# Shaping an antibody interface against a DUF7793 protein

The starting design is an antibody Fv that sits on a mostly helical surface of a DUF7793 domain-containing protein from Cytophagales. Nothing here is measured in a laboratory: structures and binding effects alike are computed.

Target sequence: MIRKQRETDKVKFRLGADKVLYIECAPNTIMTLQDGKESTKIGHELTEGKPHPLLCDLTNVVKMTQECRQHFAGPEHAEIFNKCALIITSPISRIIGNFFLGANKPLKPTKLFTSREAGLKWLKEK

Starting design: VH: EVTLKESGPALVKPTQTLTLTCTFSGFSLSTDDIGVGWIRQPPGKALEWLANIWYNDGSRYNPSLKNRLTISKDTSKNQVVLTMTNMDPVDTATYYCARAIYFVIDVWGQGTMVTVSS VL: DIQMTQSPSSLSASVGDRVTITCLASEDIVGPLAWYQQKPGKAPKLLIYIASLLQSGVPSRFSGSGSGTDYTLTISSLQPEDFATYYCQQSKGGFMTFGGGTKVEIK

Computed backbone of the complex, before any changes:
Amino acid sequence: MIRKQRETDKVKFRLGADKVLYIECAPNTIMTLQDGKESTKIGHELTEGKPHPLLCDLTNVVKMTQECRQHFAGPEHAEIFNKCALIITSPISRIIGNFFLGANKPLKPTKLFTSREAGLKWLKEK
Amino acid sequence: EVTLKESGPALVKPTQTLTLTCTFSGFSLSTDDIGVGWIRQPPGKALEWLANIWYNDGSRYNPSLKNRLTISKDTSKNQVVLTMTNMDPVDTATYYCARAIYFVIDVWGQGTMVTVSS
Amino acid sequence: DIQMTQSPSSLSASVGDRVTITCLASEDIVGPLAWYQQKPGKAPKLLIYIASLLQSGVPSRFSGSGSGTDYTLTISSLQPEDFATYYCQQSKGGFMTFGGGTKVEIK
């Protein structure tokens, strides 16, 4: 059985049996444009180019550069997902996630959640 | 060092369009995560947010007023402009422009009083 | 739409008193929660951001706390310069809402 996990020095990716792509970061992660592009590439590989629900846990992210946010909000990244739940449980992740939603305005449905359970429930709604 | 100053008419007649200009110094609106916004305060009443515009031309409007508001920027002049259509006496207020970082307002202008009456 | 219910709307206190002001949000605040001080005829001034962090130059007698829907501003020992109106502000999705304000007056 092929394992649907990938890991970089900053980011863990897991494609669940529920077809949700789970994304979380190592502690104290700073996300740059190159990190964003690598993440989109890995997402493409794990989903075999088919849009999936994303659960993106920002709890461990301490900074995301403007260029990285623009990339995740843009058309290249939008190809890998149909919905994105952003999990924002730390104070800094709330700032980053809220600014991303309000200012960068991602191209696909994206919502903020303070728990993974709430985010997963929303991702599984029709 | 960081300053913002509002300019525009002190008196507007009902139904007219209000144009307010915010001129700022000590920062650039091309800087990451910075925006400029407008907040108003009717005499003796609470603060009411109107609109923000960010470095990347992203903007948000107060939903109850969004059909009346337009915000724009001229980064080369360090200016942000707010227009508000169909003014009414209930829109009489002090209008503030302000700098925001990550939606937190850290520097306010002194405000300009706008009276709407015939 | 997130509503911010700030209480009390006014209070009277003496110099040296401990003052507590609350903001209740109609739903979880996901963005930073900020507190502002406004003196008559003046623009507001940022006191606290991200619920509990003091802005530079703000005296340590000011503190903020809270999470979710319940937020508190505390002045541990009220000084003469603290008689003002205080506002909370949320910013979910880039949409800002202020509380109704709390006027702190001398007793």
């Amino acid at each position: 059985m092929i394992r649907k996990q990938r890991e970089t020095d900053k980011v863990k990716f897991r494609l669940g049996a529920d077809k949700v792509l789970y994304i979380e970061c190592a502690p104290n992660t700073i996300m740059t444009l190159q990190d964003g592009k690598e993440s989109t590439k890995i997402g493409h590989e794990l989903t075999e180019g088919k849009p999936h629900p994303l659960l993106c846990d920002l709890t461990n992210v301490v900074k995301m550069t403007q260029e990285c946010r623009q990339h995740f909000a843009g058309p290249e990244h939008a190809e890998i997902f149909n919905k994105c739940a952003l999990i924002i449980t730390s104070p800094i992740s709330r700032i980053i996630g809220n600014f991303f939603l309000g200012a960068n305005k991602p191209l696909k449905p994206t919502k903020l959640f303070t728990s993974r359970e709430a985010g997963l429930k929303w991702l599984k709604e029709k | 060092e960081v300053t913002l100053k509002e300019s525009g008419p002190a008196l507007v007649k009902p139904t007219q369009t209000l144009t307010l200009t915010c001129t700022f110094s000590g920062f650039s609106l091309s800087t990451d995560d910075i925006g400029v916004g407008w907040i108003r305060q009717p005499p003796g009443k609470a603060l009411e947010w109107l609109a923000n515009i960010w470095y990347n031309d992203g903007s948000r409007y107060n939903p109850s007023l969004k059909n009346r508001l337009t915000i724009s920027k001229d980064t080369s002049k360090n200016q942000v402009v707010l227009t508000m259509t169909n003014m009414d006496p209930v829109d009489t207020a002090t209008y503030y422009c302000a700098r925001a970082i990550y939606f937190v307002i850290d520097v306010w202008g002194q405000g300009t009083m706008v009276t709407v009456s015939s | 739409d997130i509503q911010m219910t700030q209480s009390p709307s006014s209070l009277s206190a003496s110099v040296g008193d401990r003052v507590t002001i609350t903001c209740l949000a109609s739903e979880d605040i996901v963005g930073p929660l900020a507190w502002y001080q406004q003196k008559p005829g003046k623009a507001p001034k940022l006191l606290i951001y991200i619920a509990s962090l003091l802005q530079s130059g703000v005296p340590s007698r000011f503190s903020g706390s809270g999470s979710g829907t319940d937020y508190t501003l505390t002045i541990s020992s009220l000084q003469p310069e603290d008689f003002a109106t205080y506002y909370c502000q949320q910013s979910k999705g880039g949409f800002m809402t202020f509380g109704g304000g709390t006027k702190v007056e001398i007793k």

H: and L: mark the antibody's heavy and light chains, and residues without a prefix belong to the target. Numbering is sequential along each chain.

At the center, H:Y102 and H:F103 cover the helix bearing I95, N98, F99 and G102. To one side, H:D32 and H:D33 form salt bridges with R69. To the other, the backbones of L:S91 and L:G93 hydrogen-bond to N98, and L:V30 rests against I88, L112 and T114. Each mutant is compared with the parent sequence, the best design up to that point.

## 1. H:F103→N

What happens when asparagine replaces this CDR-H3 phenylalanine? The change is predicted to destabilize the complex severely. The parent's ring lies against N98, F99 and G102, whereas the mutant cannot be placed reliably. A small polar amide probably cannot replace that broad nonpolar surface.

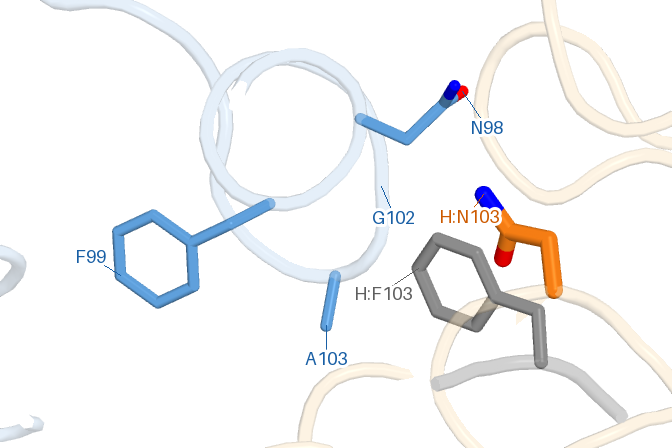
H:F103→N, with the old side chain gray, the new one orange, and target residues N98, F99, G102 and A103 blue. In every panel, a dashed line is a polar contact in that particular model; only those that persist from model to model count as bonds in the text.

## 2. L:P32→M

How does methionine fare in place of this CDR-L1 proline? It is predicted to boost binding and joins the parent sequence. Proline only grazes N98, while the longer, flexible methionine settles against both R94 and N98. That apparently outweighs losses elsewhere: H:W54 and H:N56 release A103, and H:Y55 loses its hydrogen bond to R69.

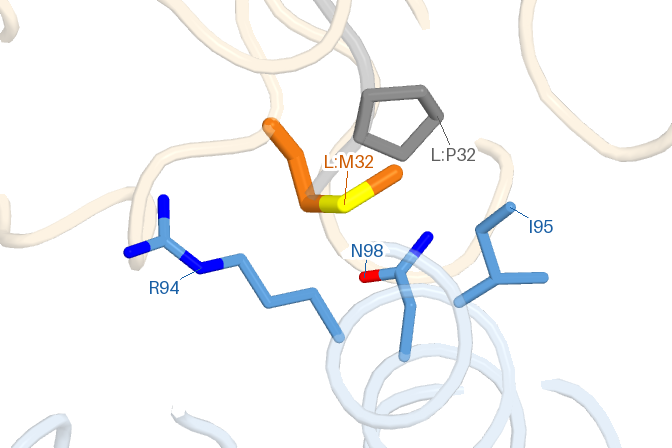
L:P32→M beside target residues R94, I95 and N98.

## 3. H:F103→P and H:V104→Y

What if CDR-H3 takes proline and tyrosine side by side? Predicted binding falls sharply. In the parent, H:F103 meets N98 and F99, while H:V104 has no lasting contact. The mutant has no dependable placement, and lost aromatic packing, a constrained backbone or tyrosine's bulk could each contribute.

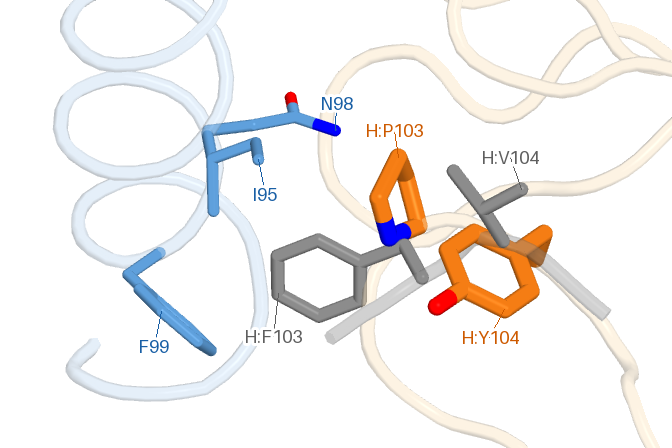
H:F103→P and H:V104→Y with target residues I95, N98 and F99.

## 4. L:M32→K and L:G94→Y

What do lysine in CDR-L1 and tyrosine in CDR-L3 bring? Together they are predicted to diminish binding greatly, leaving the antibody's position uncertain. Lysine would put positive charge where methionine lies against the positive R94. Tyrosine may also crowd N98, which the glycine only brushes.

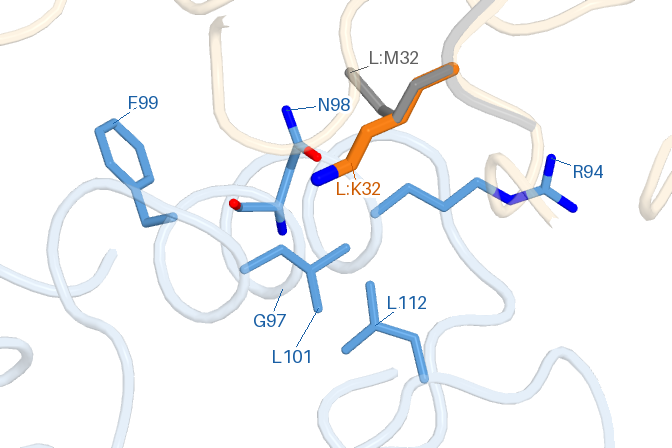
L:M32→K, overlaid on the parent's pose, near target residues R94, N98 and L101.

## 5. H:F103→N and L:G93→N

How does an asparagine in each CDR3 loop work out? A large destabilization is predicted, with no convincing bound arrangement. Replacing glycine may disturb its backbone hydrogen bond to N98. However, mutant 1 already fares badly without the ring that covers N98 and F99, so the light-chain effect is unclear.

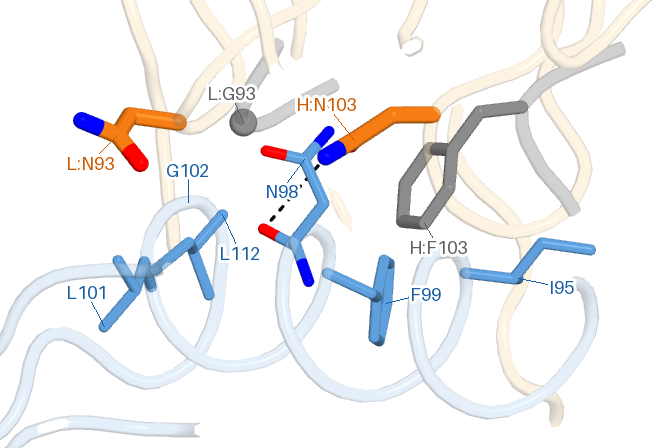
H:F103→N and L:G93→N around target residues N98, F99 and G102.

## 6. H:D57→K and L:G94→H

What follows from lysine in CDR-H2 and histidine in CDR-L3? The pair is predicted to destabilize the complex greatly. In the parent, H:D57 forms a salt bridge with R69 and touches F99, so lysine could turn attraction into repulsion. Histidine adds bulk near N98, as in mutant 4. Without a trustworthy structure, either explanation remains possible.

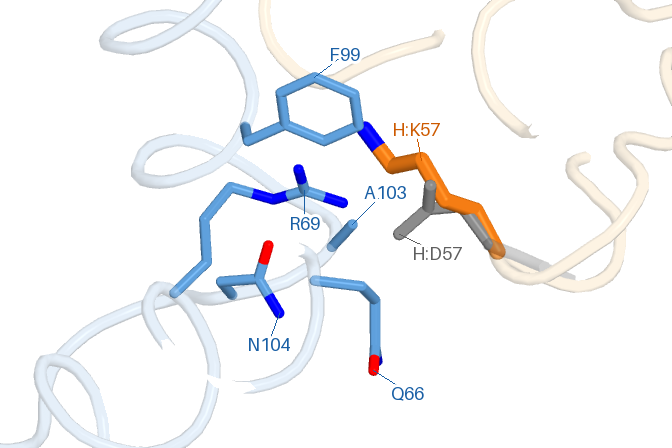
H:D57→K, superimposed on the parent's pose, with target residues Q66, R69 and F99.

## 7. H:Y102→V and L:G31→A

What if a CDR-H3 tyrosine shrinks to valine while a CDR-L1 glycine becomes alanine? Modelled binding drops steeply, and no clear binding geometry emerges. Valine probably cannot span I95 and F99 as tyrosine does. Alanine might also restrict the loop where glycine skims R94.

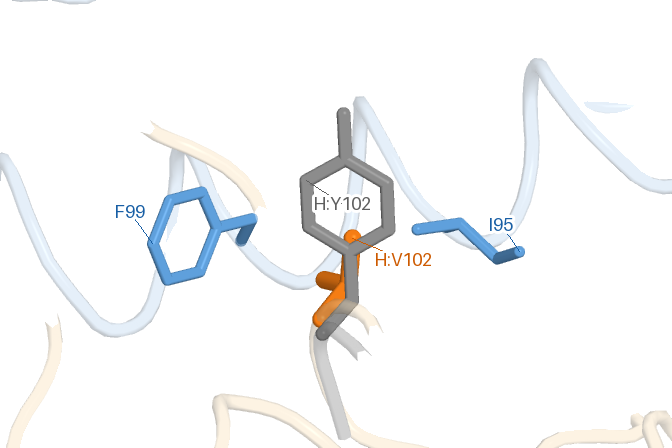
H:Y102→V next to target residues I95 and F99.

## 8. H:R60→E and L:S91→R

How do glutamate in CDR-H2 and arginine in CDR-L3 perform? They are predicted to diminish binding drastically, and the mutant's contacts cannot be assigned. The parent's H:R60 has only glancing contact with G102 and A103, while the L:S91 backbone hydrogen-bonds to N98. A bulky arginine could dislodge that backbone, though neither change is tested alone.

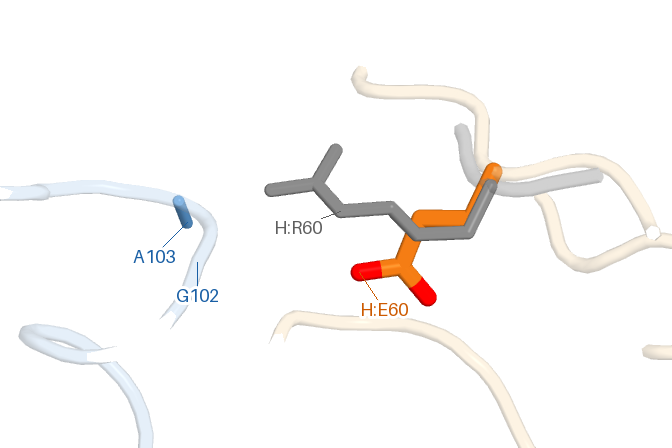
H:R60→E, laid over the parent's pose, with target residues G102 and A103.

## 9. H:F103→K

Can a long lysine stand in for the CDR-H3 ring? The predicted complex is far less stable, with no settled orientation. Where phenylalanine covers N98 and F99, lysine would offer less flat surface and probably bury an unpaired charge.

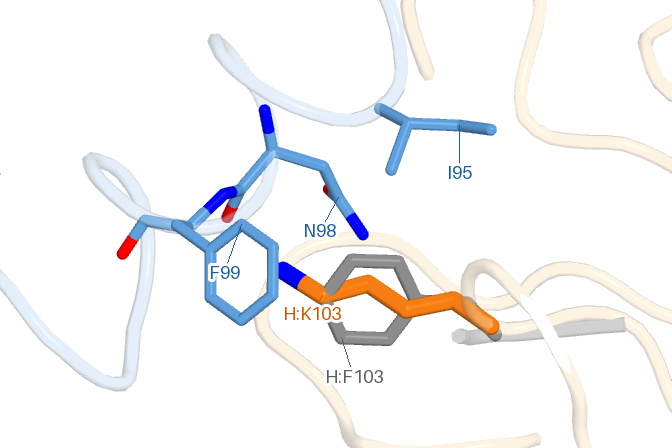
H:F103→K, placed on the parent's pose, beside target residues I95, N98 and F99.

## 10. H:R60→G and L:K92→L

What comes of removing positive charges from CDR-H2 and CDR-L3? The mutant is predicted to boost binding strongly, and both changes enter the parent sequence. Glycine gives up arginine's faint contacts with G102 and A103. Leucine brushes N98, as lysine does, and just reaches L112. Elsewhere, H:Y55 regains its hydrogen bond to R69 and the H:S59 backbone bonds to K105, while L:I50 leaves P91. The small local differences do not fully explain so large a gain.

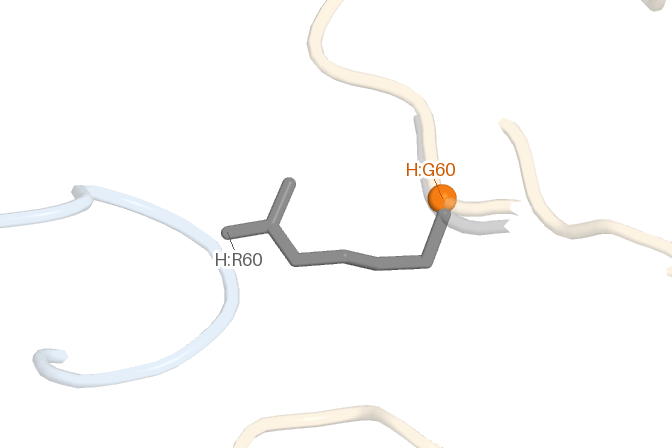
H:R60→G, with the old binder overlaid on the new pose and no target residue close enough to draw.

## 11. H:F103→V

Does nonpolar valine suit this CDR-H3 position? It is predicted to diminish binding. The parent's ring now touches N98, F99, G102 and A103, but valine reaches only F99, and a new contact between H:W54 and A103 does not make up the difference. Size seems to matter alongside hydrophobicity.

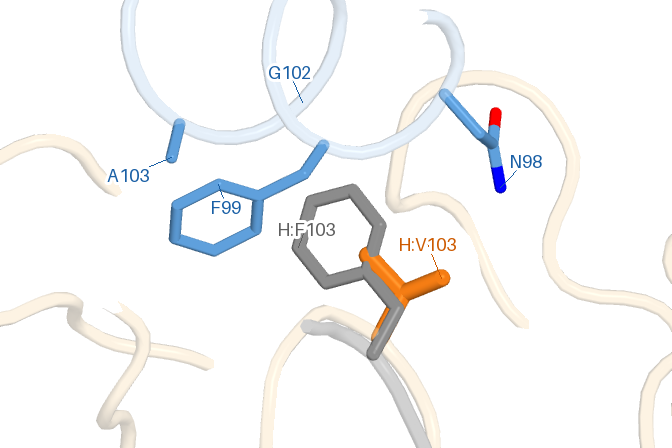
H:F103→V facing target residues N98, F99, G102 and A103.

## 12. H:G60→R

What if arginine returns to CDR-H2? Predicted binding is essentially unchanged, so glycine stays. Arginine hydrogen-bonds to the G102 backbone but approaches the positive K105, effects that may cancel. Meanwhile, H:D32 gains a salt bridge with R69 and H:D33 leaves F99. Because this reversal is neutral, L:K92→L appears responsible for the gain in mutant 10.

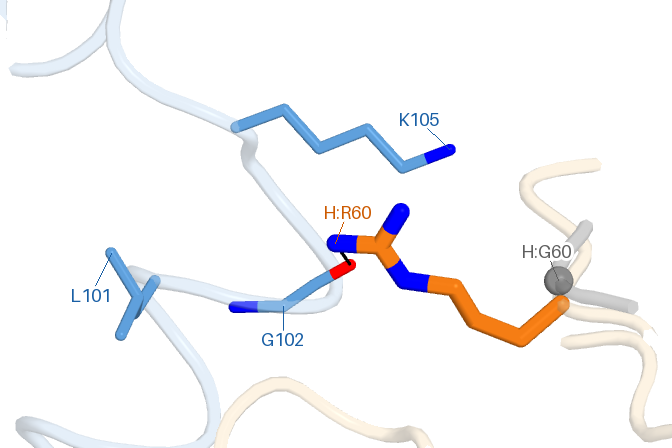
H:G60→R near target residues L101, G102 and K105.

## 13. L:G31→E and L:L92→Q

How does the interface respond to glutamate in CDR-L1 and glutamine in CDR-L3? The combination is predicted to destabilize the complex. Glutamate turns a marginal contact with R94 into a salt bridge, and H:D32 bonds to the Q66 backbone. However, glutamine loses L112, H:D33 and H:Y55 come off F99, and H:Y55 no longer bonds to R69. The new polar contacts seemingly cannot repay those losses.

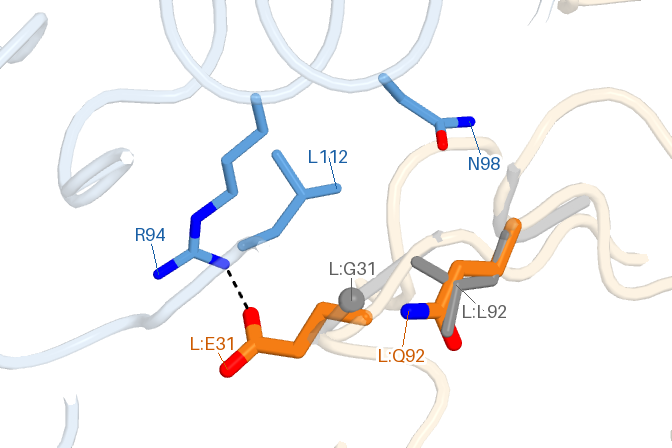
L:G31→E and L:L92→Q with target residues R94, N98 and L112.

## 14. H:D32→A and L:L92→E

What if CDR-H1 loses a negative charge and CDR-L3 gains one? Binding is predicted to diminish greatly. Alanine still rests on Q66 and removes a like charge near E67, while glutamate keeps leucine's slight contacts with N98 and L112 and adds L101. These contacts do not explain the drop, although placing a carboxylate near two target leucines may be costly.

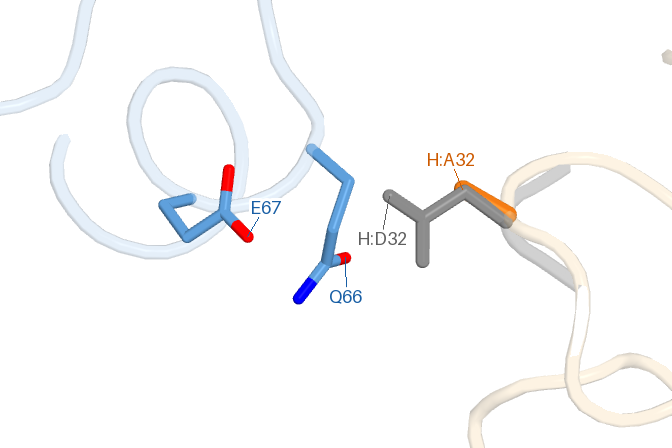
H:D32→A alongside target residues Q66 and E67.

## 15. H:W54→L and H:V104→L

What does a leucine in each of CDR-H2 and CDR-H3 do? The pair is predicted to stabilize the complex, and both are kept. H:L54 meets A103 instead of the tryptophan's partner, F99, and H:L104 reaches I95, which valine does not. L:L53 also gains P91, while H:F103 slips off N98. Wider nonpolar coverage may explain the benefit, but neither change can be credited alone.

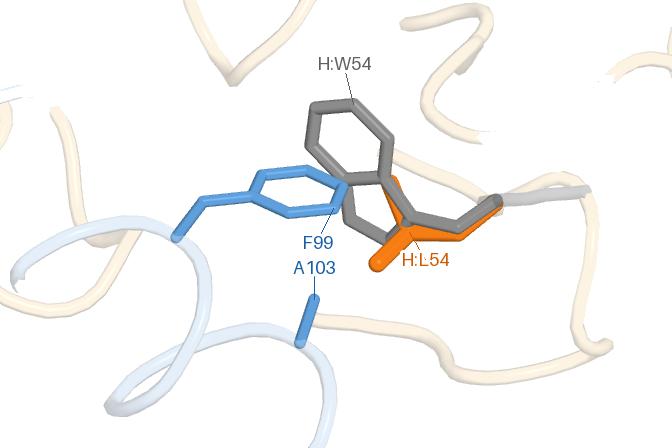
H:W54→L with target residues F99 and A103.

## What the target asks of a binder

Mutant 15 is the best design overall and is predicted to bind far better than the start. It carries H:W54→L, H:R60→G, H:V104→L, L:P32→M and L:K92→L.

Final design: VH: EVTLKESGPALVKPTQTLTLTCTFSGFSLSTDDIGVGWIRQPPGKALEWLANILYNDGSGYNPSLKNRLTISKDTSKNQVVLTMTNMDPVDTATYYCARAIYFLIDVWGQGTMVTVSS VL: DIQMTQSPSSLSASVGDRVTITCLASEDIVGMLAWYQQKPGKAPKLLIYIASLLQSGVPSRFSGSGSGTDYTLTISSLQPEDFATYYCQQSLGGFMTFGGGTKVEIK

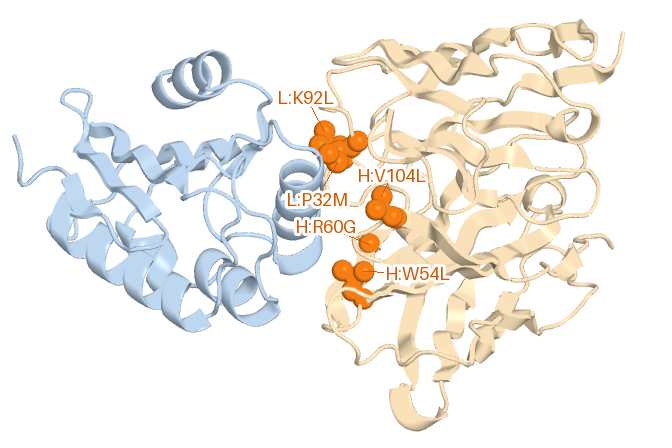
The final complex, with the target pale blue, the binder pale orange and side chains that differ from the start as orange spheres.

The predictions favor broad nonpolar coverage of the target from P91 to A103. The clearest preferences are an aromatic ring at H:103, methionine at L:32 against R94 and N98, and leucine rather than a charged residue at L:92. Paired changes give more tentative support to tyrosine at H:102 and leucines at H:54 and H:104.

Around that core, the favored design keeps H:D33 and H:Y55 bonded to R69, L:V30 against I88 and L112, and the L:S91 and L:G93 backbones bonded to N98. H:60 accepts either glycine or arginine. The predictions argue against small or charged side chains at H:103 and, less certainly, against positive charges facing R69 or R94 and added bulk at L:91, L:93 or L:94.